# A nanobody against Helicobacter GTP cyclohydrolase

A lysine stood at the heart of the site on our target, GTP cyclohydrolase from Helicobacter. It projected from a helix, offering a positive tip and a long, greasy stem, and the starting nanobody draped its CDR3 loop around it. All structures and binding effects here were computed, so they may be mistaken.

The target: MNKLFLIKITYIKPIEIVEKIRPMHRDYLKEGYKNKLLLLSGPHKEYNNKLGGIIIGKFKDMAQADNFAKNDPFYLNQTATYEIIEFEAVLFDNTLEKLFCNE

The starting nanobody: QVQLQESGGGLVQAGGSLRLSCAASGRTSSITSMGWFRQAPGKEREFVATIFLDSGSTYYTDSVKGRFTISRDNAKNTVYLQMNSLKPDDTAVYYCAAVDTSRVSSRLTGPDLYWGQGTQVTVSS

Folding the sequences together gives this model.
Amino acid sequence: MNKLFLIKITYIKPIEIVEKIRPMHRDYLKEGYKNKLLLLSGPHKEYNNKLGGIIIGKFKDMAQADNFAKNDPFYLNQTATYEIIEFEAVLFDNTLEKLFCNE
Amino acid sequence: QVQLQESGGGLVQAGGSLRLSCAASGRTSSITSMGWFRQAPGKEREFVATIFLDSGSTYYTDSVKGRFTISRDNAKNTVYLQMNSLKPDDTAVYYCAAVDTSRVSSRLTGPDLYWGQGTQVTVSS
């Protein structure tokens, strides 16, 4: 059964370097959506003086989520750090039920 | 443990070609991708190319697209980097790297890859 994971990305390089790598990162995420692993992703607003992004995905386990993160161009280019948190969708909007309860 | 052995580096004139090889040995069954990074003097190590071993999907940094081609031979646990139209700016130590699923963490603070020892590529003008 696939489980829900939050992957929090924190940039550790200057924004000009991040922007050079972002197209490869987005292409990589498009494959994640195509493979039915990802549900939602995007850059977050500045938080604790840091920039980064959030990915929500469905992975079999932490090992699959870790492997997904390690192959992200941001990670491969030493551009970001990652925090991976499994969570459970206990309460959610009715329109999201298919995303959380199937697959 | 995974070991990565690079070969194929050397000195070449601008416009020339080189082919790098990286053979993986040890516990290779959990490797999901292999790739190449490079580090020029005084610069940080930068991503060059990667290939996913099961699907064959490839990704390249912009500065090498159209000139470099990464490929795999799964029977030999080897990936190759064909480098064409080489420029002096391609001069660097080239490192093979591998991602596998045997080392799992919920917090990724730096590249946690298996690395080769590197092979020097020098492109003269």
């Amino acid at each position: 059964m696939n489980k829900l994971f939050l992957i929090k990305i924190t940039y550790i390089k200057p924004i000009e370097i991040v922007e050079k790598i972002r197209p490869m990162h987005r292409d990589y995420l498009k494959e994640g959506y195509k493979n039915k692993l990802l549900l939602l992703s995007g850059p977050h607003k500045e938080y604790n003086n840091k920039l980064g992004g959030i990915i929500i995905g469905k992975f079999k386990d932490m090992a699959q989520a870790d492997n997904f993160a390690k192959n992200d161009p941001f990670y491969l280019n030493q551009t970001a750090t990652y925090e991976i948190i499994e969570f459970e969708a206990v309460l959610f909007d009715n329109t999201l039920e298919k995303l959380f309860c199937n697959e | 443990q995974v070991q990565l052995q690079e070969s194929g580096g050397g000195l070449v004139q601008a416009g020339g070609s080189l082919r790098l090889s990286c053979a993986a040995s040890g516990r290779t069954s959990s490797i999901t991708s292999m790739g190449w990074f490079r580090q020029a003097p005084g610069k940080e190590r930068e991503f060059v190319a990667t290939i996913f071993l099961d699907s064959g999907s490839t990704y390249y940094t912009d500065s090498v697209k159209g000139r470099f081609t990464i490929s795999r031979d799964n029977a030999k646990n080897t990936v190759y980097l064909q480098m064409n139209s080489l420029k002096p700016d391609d001069t660097a130590v080239y490192y093979c790297a591998a991602v596998d699923t045997s080392r799992v963490s919920s917090r990724l603070t730096g590249p946690d890859l298996y690395w080769g020892q590197g092979t020097q590529v020098t492109v003269s003008s």

Numbering ran sequentially along each chain, without an antibody scheme. Each candidate was made from the template, the best design up to that point, and compared with it.

## CDR3 along the helix and strand

The first candidate, with the CDR3 replacements R103L and D112L, ranked far worse. In the template, both positions had held that lysine, the target's K70: R103 through a backbone hydrogen bond, D112 through packing and a salt bridge. D112 had also bonded through its backbone to target Y75. No reliable pose emerged. Leucine cannot pair with a charge, so the missing salt bridge was a plausible cause.

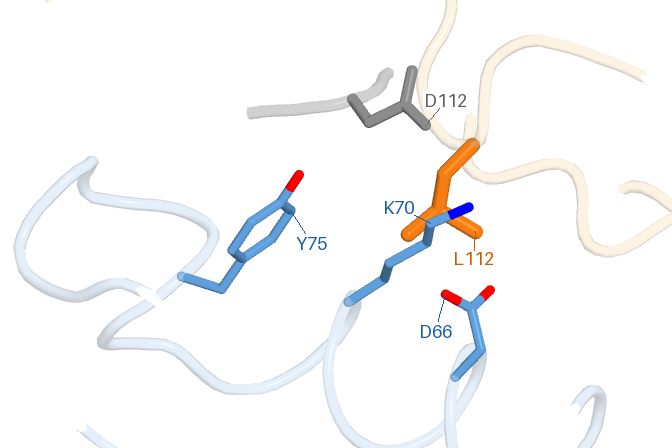
D112L overlaid on the template's pose, with the old side chain gray, the new one orange and target D66, K70 and Y75 blue. The close-ups each come from a single predicted structure, whose polar contacts are dashed; a bond that most other predictions lack is treated as absent in the text.

With T32Y in CDR1 and S106Y in CDR3, predicted affinity was far lower. T32 had hydrogen-bonded to target N67, while S106 had rested on target M62 and paired backbone to backbone with I84. The new pose was uncertain, but a tyrosine ring may have been too bulky for either close approach.

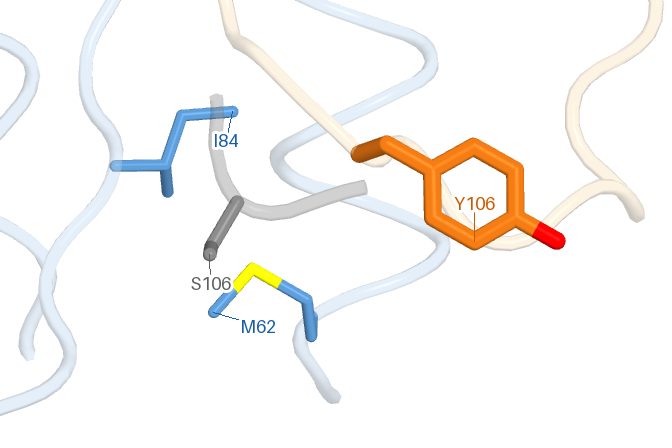
S106Y overlaid on the template's pose, beside target M62 and I84.

Next came S106A and R107I in CDR3, and the ranking hardly moved. Alanine left target M62 but kept the backbone bond to I84. Isoleucine gave up arginine's salt bridge with target E83 and only grazed Y82. Apparently neither the serine hydroxyl nor that charge pair was essential, and we kept the template.

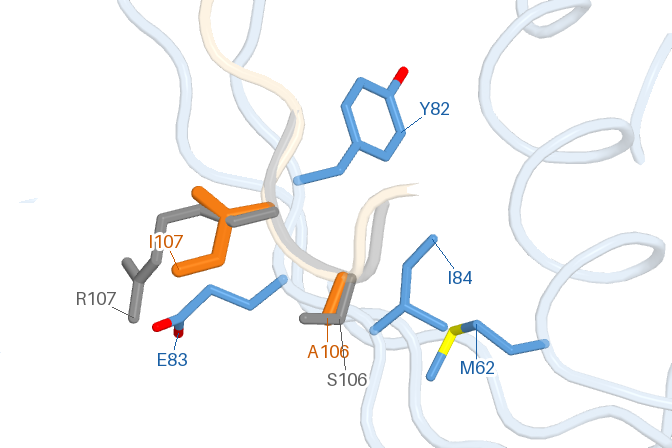
S106A and R107I near target M62, Y82, E83 and I84.

R103E with L108I, both in CDR3, made a poorer predicted binder. L108 had nestled among target A69, K70, Y75 and Y82, pairing its backbone with Y82. Isoleucine branches closer to the backbone and might have fitted that pocket differently, while glutamate reversed the charge of R103, whose backbone had held K70. Without a dependable pose, we could not tell which mattered.

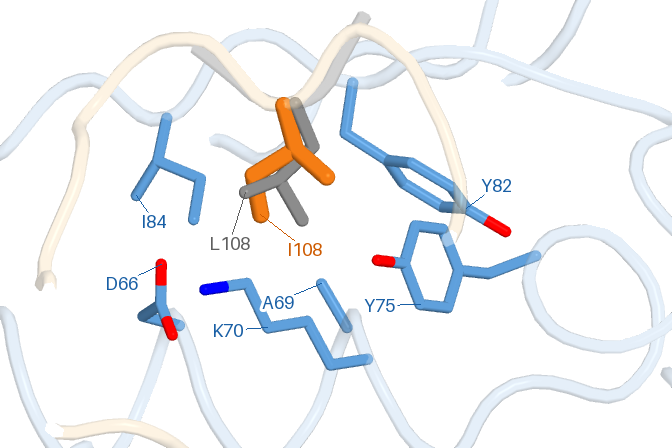
L108I among target D66, A69, K70, Y75, Y82 and I84.

The CDR3 pair S105E and S106R was expected to reduce affinity. The backbone of S105 had bonded to target D66, and S106 had sat against M62 and I84. The model could not place this candidate confidently. An acid near D66 and a long arginine in place of a small serine were both possible burdens.

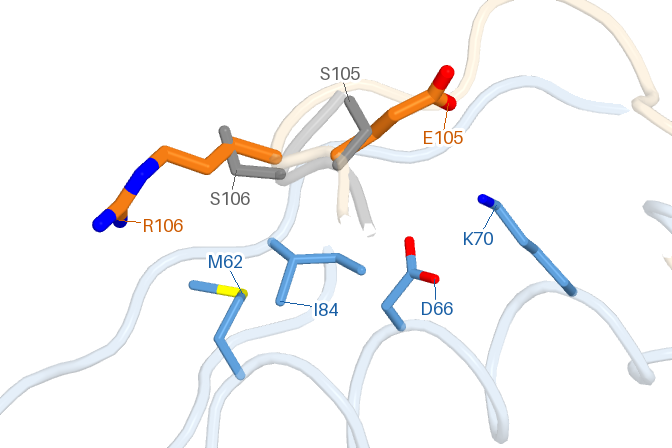
S105E and S106R near target M62, D66, K70 and I84.

Then S106T and L108D, again in CDR3, ranked far worse. No pose was convincing. Threonine added a branch next to target I84, and aspartate put a charge where leucine had packed against target A69, Y75 and Y82. Burying a charge costs it its surrounding water, which made the aspartate the likelier suspect.

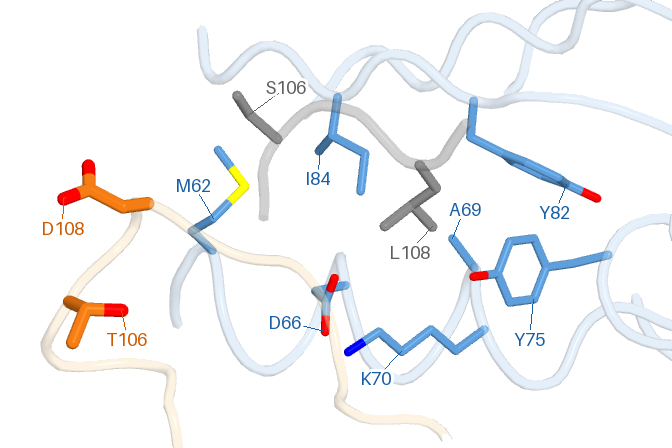
S106T and L108D overlaid on the template's pose, with target M62, D66, A69, K70, Y75, Y82 and I84.

## CDR2 and the end of CDR3

F52L in CDR2 and L113F in CDR3 gave a far better predicted binder. Leucine at 52 kept phenylalanine's contacts with target Y28 and N71. The new ring at 113 reached target Y75 as well as L76, which leucine had already touched.

Elsewhere, binder T50 met L76, and S55 and S57 hydrogen-bonded to target E31, while V99 left N71. Perhaps the smaller residue let CDR2 settle closer as the larger one covered more hydrophobic surface, though their shares could not be separated. This became the template.

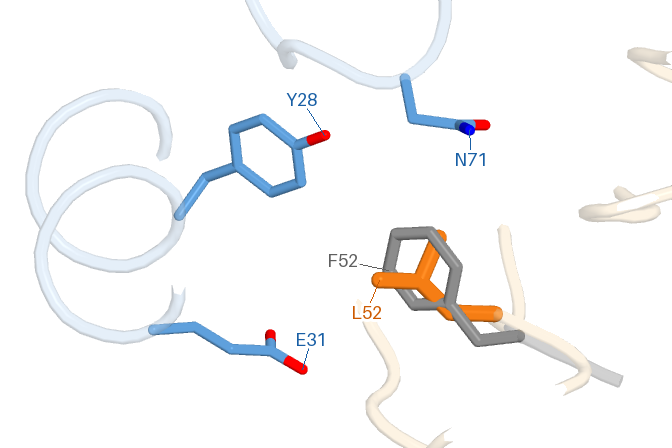
F52L beside target Y28, E31 and N71.

## The CDR3 turn and the interface rim

On that template, V104P and S106G in CDR3 ranked worse. Proline kept valine's packing on target M62, A63 and D66. Glycine lost M62, kept the I84 pairing and added a backbone bond to D66, while binder R103 lost its bond to K70. So even an exchange did not clearly explain the drop.

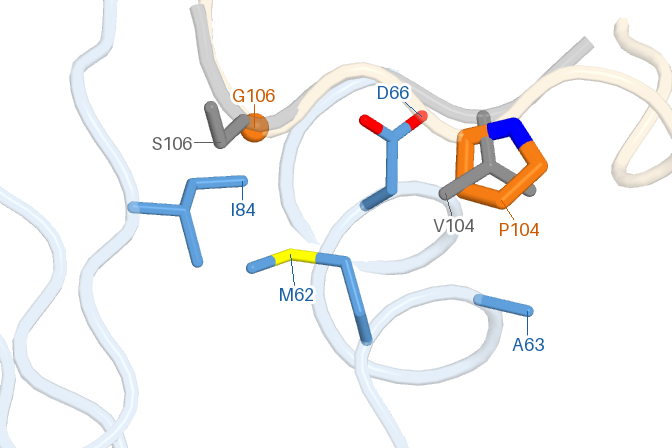
V104P and S106G against target M62, A63, D66 and I84.

For S57R in CDR2, together with S105D, S106G and P111K in CDR3, predicted affinity was higher. Arginine turned serine's hydrogen bond with target E31 into a salt bridge, and glycine gave up M62 but retained the I84 pairing. D105 lost the backbone bond to target D66, and K111 merely brushed Y75 where proline had packed on Q78.

Binder Y59 gained target P73 and L76, framework F37 shifted from L76 to Q78, and CDR1 loosened its hold on N67 and N71. The new charge pair may have helped, but nothing isolated it. All four replacements entered the template.

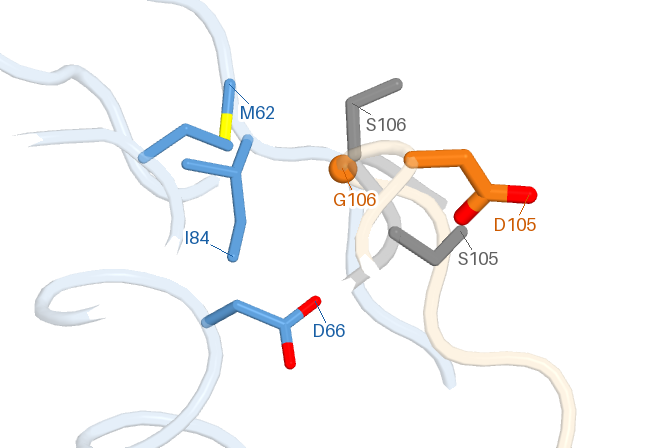
S105D and S106G near target M62, D66 and I84.

R107I and F113L in CDR3 were expected to reduce affinity greatly. Isoleucine traded the salt bridge with target E83 for simple packing. F113 had by now spanned target Y75, L76 and Q78, but leucine reached only Q78, and binder Y59 also lost L76. Since R107I had appeared in an earlier neutral candidate, suspicion fell mainly on losing the ring.

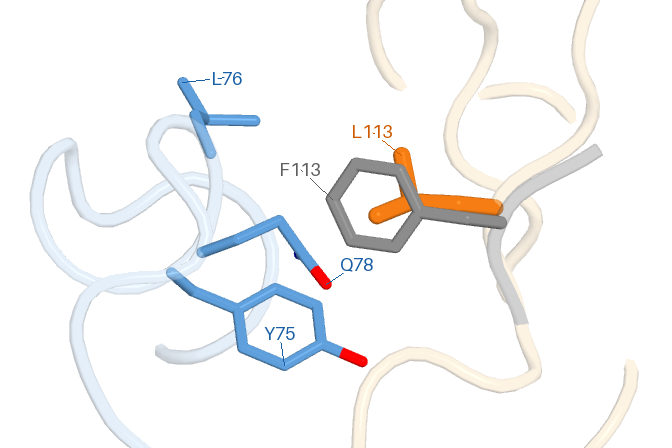
F113L beside target Y75, L76 and Q78.

The candidate carrying T32S in CDR1 and V104P in CDR3 ranked better. Serine gave up threonine's hydrogen bonds to target N67 and N71. Proline stayed on target A63 and D66 but left M62. Binder G106 gained a backbone bond to D66 as R103 lost its own to K70.

Proline may have stiffened the turn usefully, but V104P had also been in a poorer candidate, and the contacts did not account for the difference. Both replacements were carried forward.

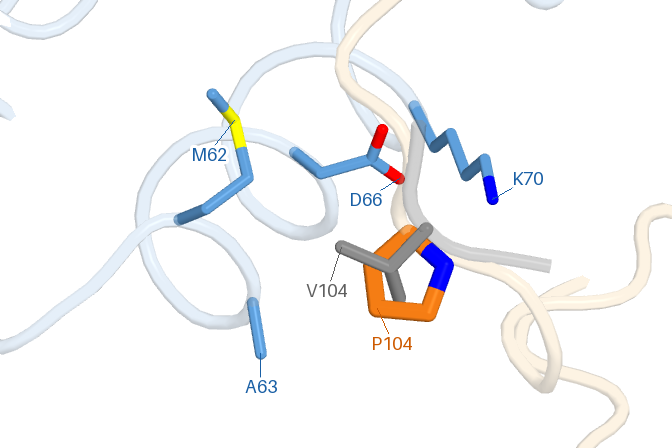
V104P near target M62, A63, D66 and K70.

## The pocket beside the lysine and its surroundings

T101V, G106H, L108I and F113Y, all in CDR3, made a much poorer predicted binder. Valine added target K70 to threonine's contact with N67. Histidine kept the I84 pairing but lost the bond to D66. Isoleucine left target A69 while reaching D66 and I84, and tyrosine exchanged packing on L76 for hydrogen bonds to the backbone of Y75 and L76.

Binder D100 and G110 also lost their backbone bonds to K70 and Y75. The new contacts, it seemed, could not make up for a disturbed loop.

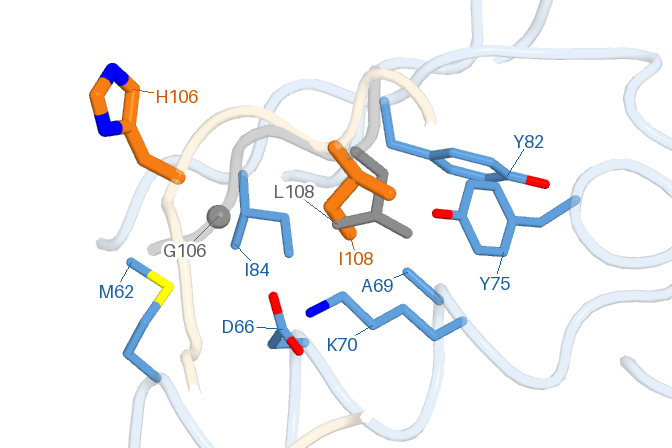
G106H and L108I with target M62, D66, A69, K70, Y75, Y82 and I84.

Predicted affinity was also much lower with D105E and L108A in CDR3. Glutamate scarcely touched target D66, whose like charge had lain close to the aspartate. Alanine kept K70, Y75 and Y82 but no longer reached A69, and binder V99 and D100 let go of K70. An underfilled pocket probably outweighed any relief from repulsion.

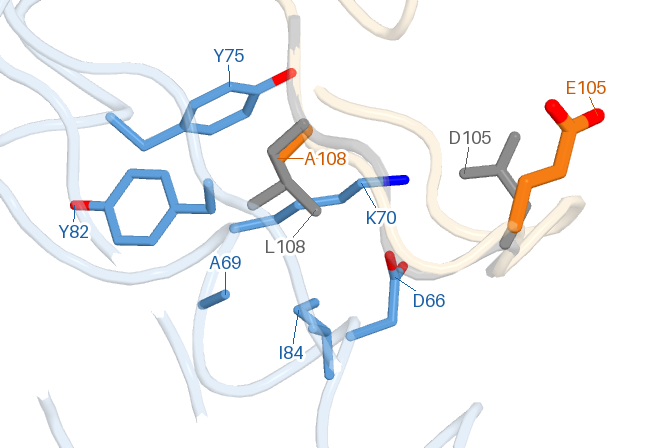
D105E and L108A with target D66, A69, K70, Y75, Y82 and I84.

S33P in CDR1, with D105N, R107E and D112G in CDR3, ranked far worse. S33 and R107 had been only marginally in touch with the target, and asparagine removed the charge beside target D66. Glycine, however, removed the side chain that had packed on target K70 and paired with its charge. That was a reasonable suspect, though no trustworthy pose was available to check.

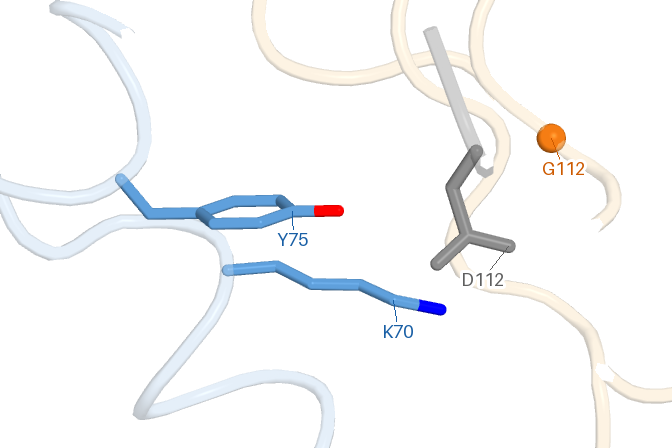
D112G overlaid on the template's pose, beside target K70 and Y75.

The CDR3 replacements G106Y and L108F were expected to reduce affinity sharply. G106 had bonded to target D66 and I84, and L108 had filled the pocket while pairing with Y82. The pose was unresolved, but rings might have crowded this stretch away from the target strand.

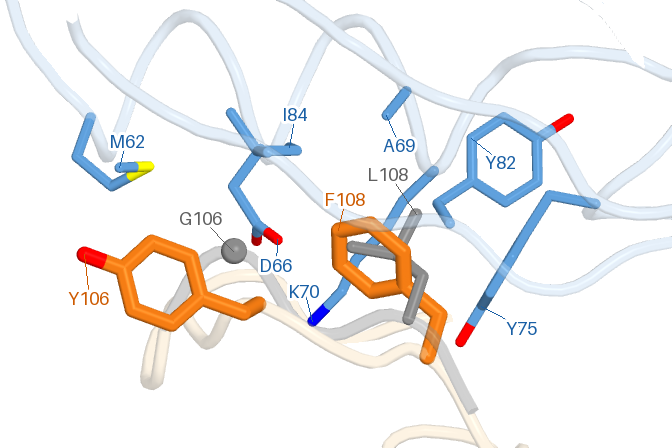
G106Y and L108F with target M62, D66, A69, K70, Y75, Y82 and I84.

T50L and L52N in CDR2, with L108T and F113P in CDR3, produced a far poorer predicted binder. L50 added target P73 to its contact with L76, and N52 added a hydrogen bond to the backbone of N71. But T108 kept only the backbone pairing with target Y82, and P113 left Y75 and L76, retaining Q78. The lost hydrophobic packing in CDR3 likely outweighed the CDR2 gains.

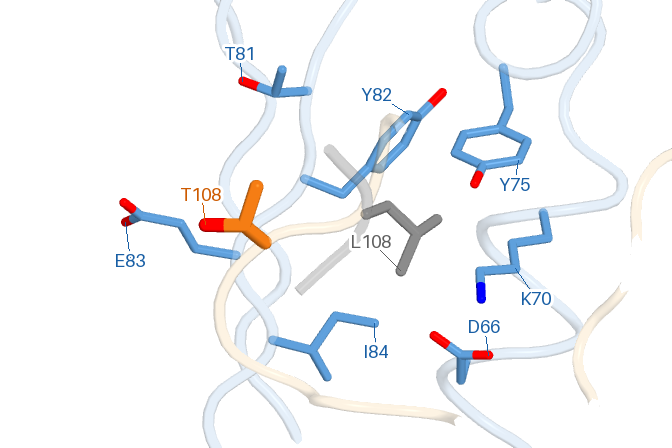
L108T with target D66, K70, Y75, T81, Y82, E83 and I84.

D100V and T109L, both in CDR3, ranked much worse. D100 had bonded to target K70 through its backbone, while T109 had only skimmed Y75 and T81. There was no firm pose, and those contacts explained little. Either polar side chain may have helped shape the loop.

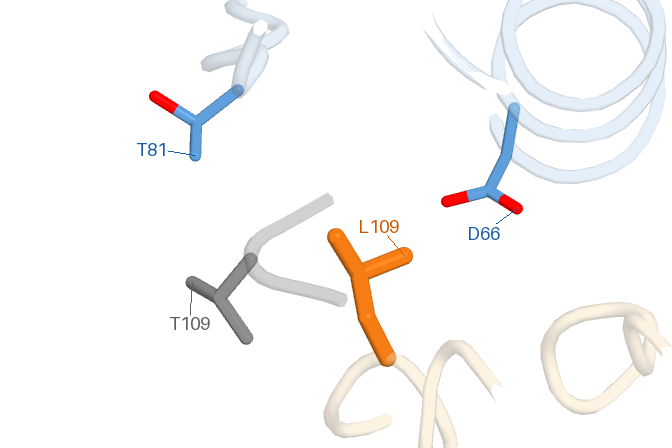
T109L overlaid on the template's pose, near target D66 and T81.

## The whole interface

The best design carried T32S, F52L, S57R, V104P, S105D, S106G, P111K and L113F. It was a far better predicted binder than the start, with a confidently modelled interface.

Its sequence: QVQLQESGGGLVQAGGSLRLSCAASGRTSSISSMGWFRQAPGKEREFVATILLDSGRTYYTDSVKGRFTISRDNAKNTVYLQMNSLKPDDTAVYYCAAVDTSRPDGRLTGKDFYWGQGTQVTVSS

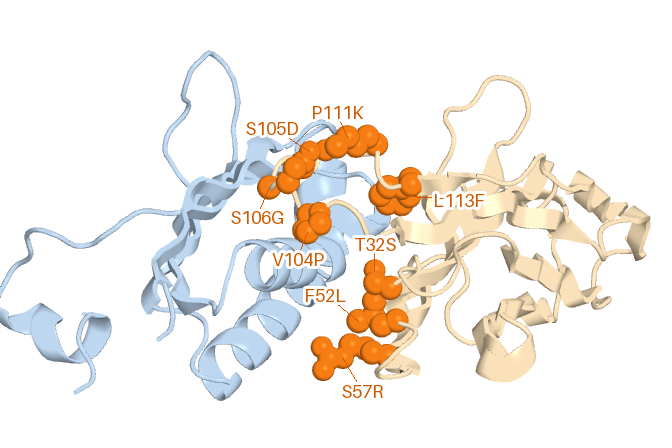
The final complex, with the target pale blue, the binder pale orange and side chains that differ from the start as orange spheres.

What, then, did this target want? Since replacements always came in groups, the lessons remained inferences. The predictions favored leucine at binder position 108, filling the pocket of target A69, K70, Y75 and Y82, and aspartate at 112, paired with K70. They favored a small residue at 106, with the backbones of 106 and 108 bonded to target I84 and Y82, and those of 100 and 110 to K70 and Y75.

They also favored phenylalanine at 113 across target Y75, L76 and Q78, supported by binder L52 on N71, T50 and Y59 around L76, and framework F37 and F47 on N77. Salt bridges to target E31 and E83 looked less central, as neither featured in the final interface. The changes to avoid, by these predictions, were bulk at 106, loss of the acid at 112, loss of the ring at 113, and a smaller, larger, differently branched or polar residue at 108.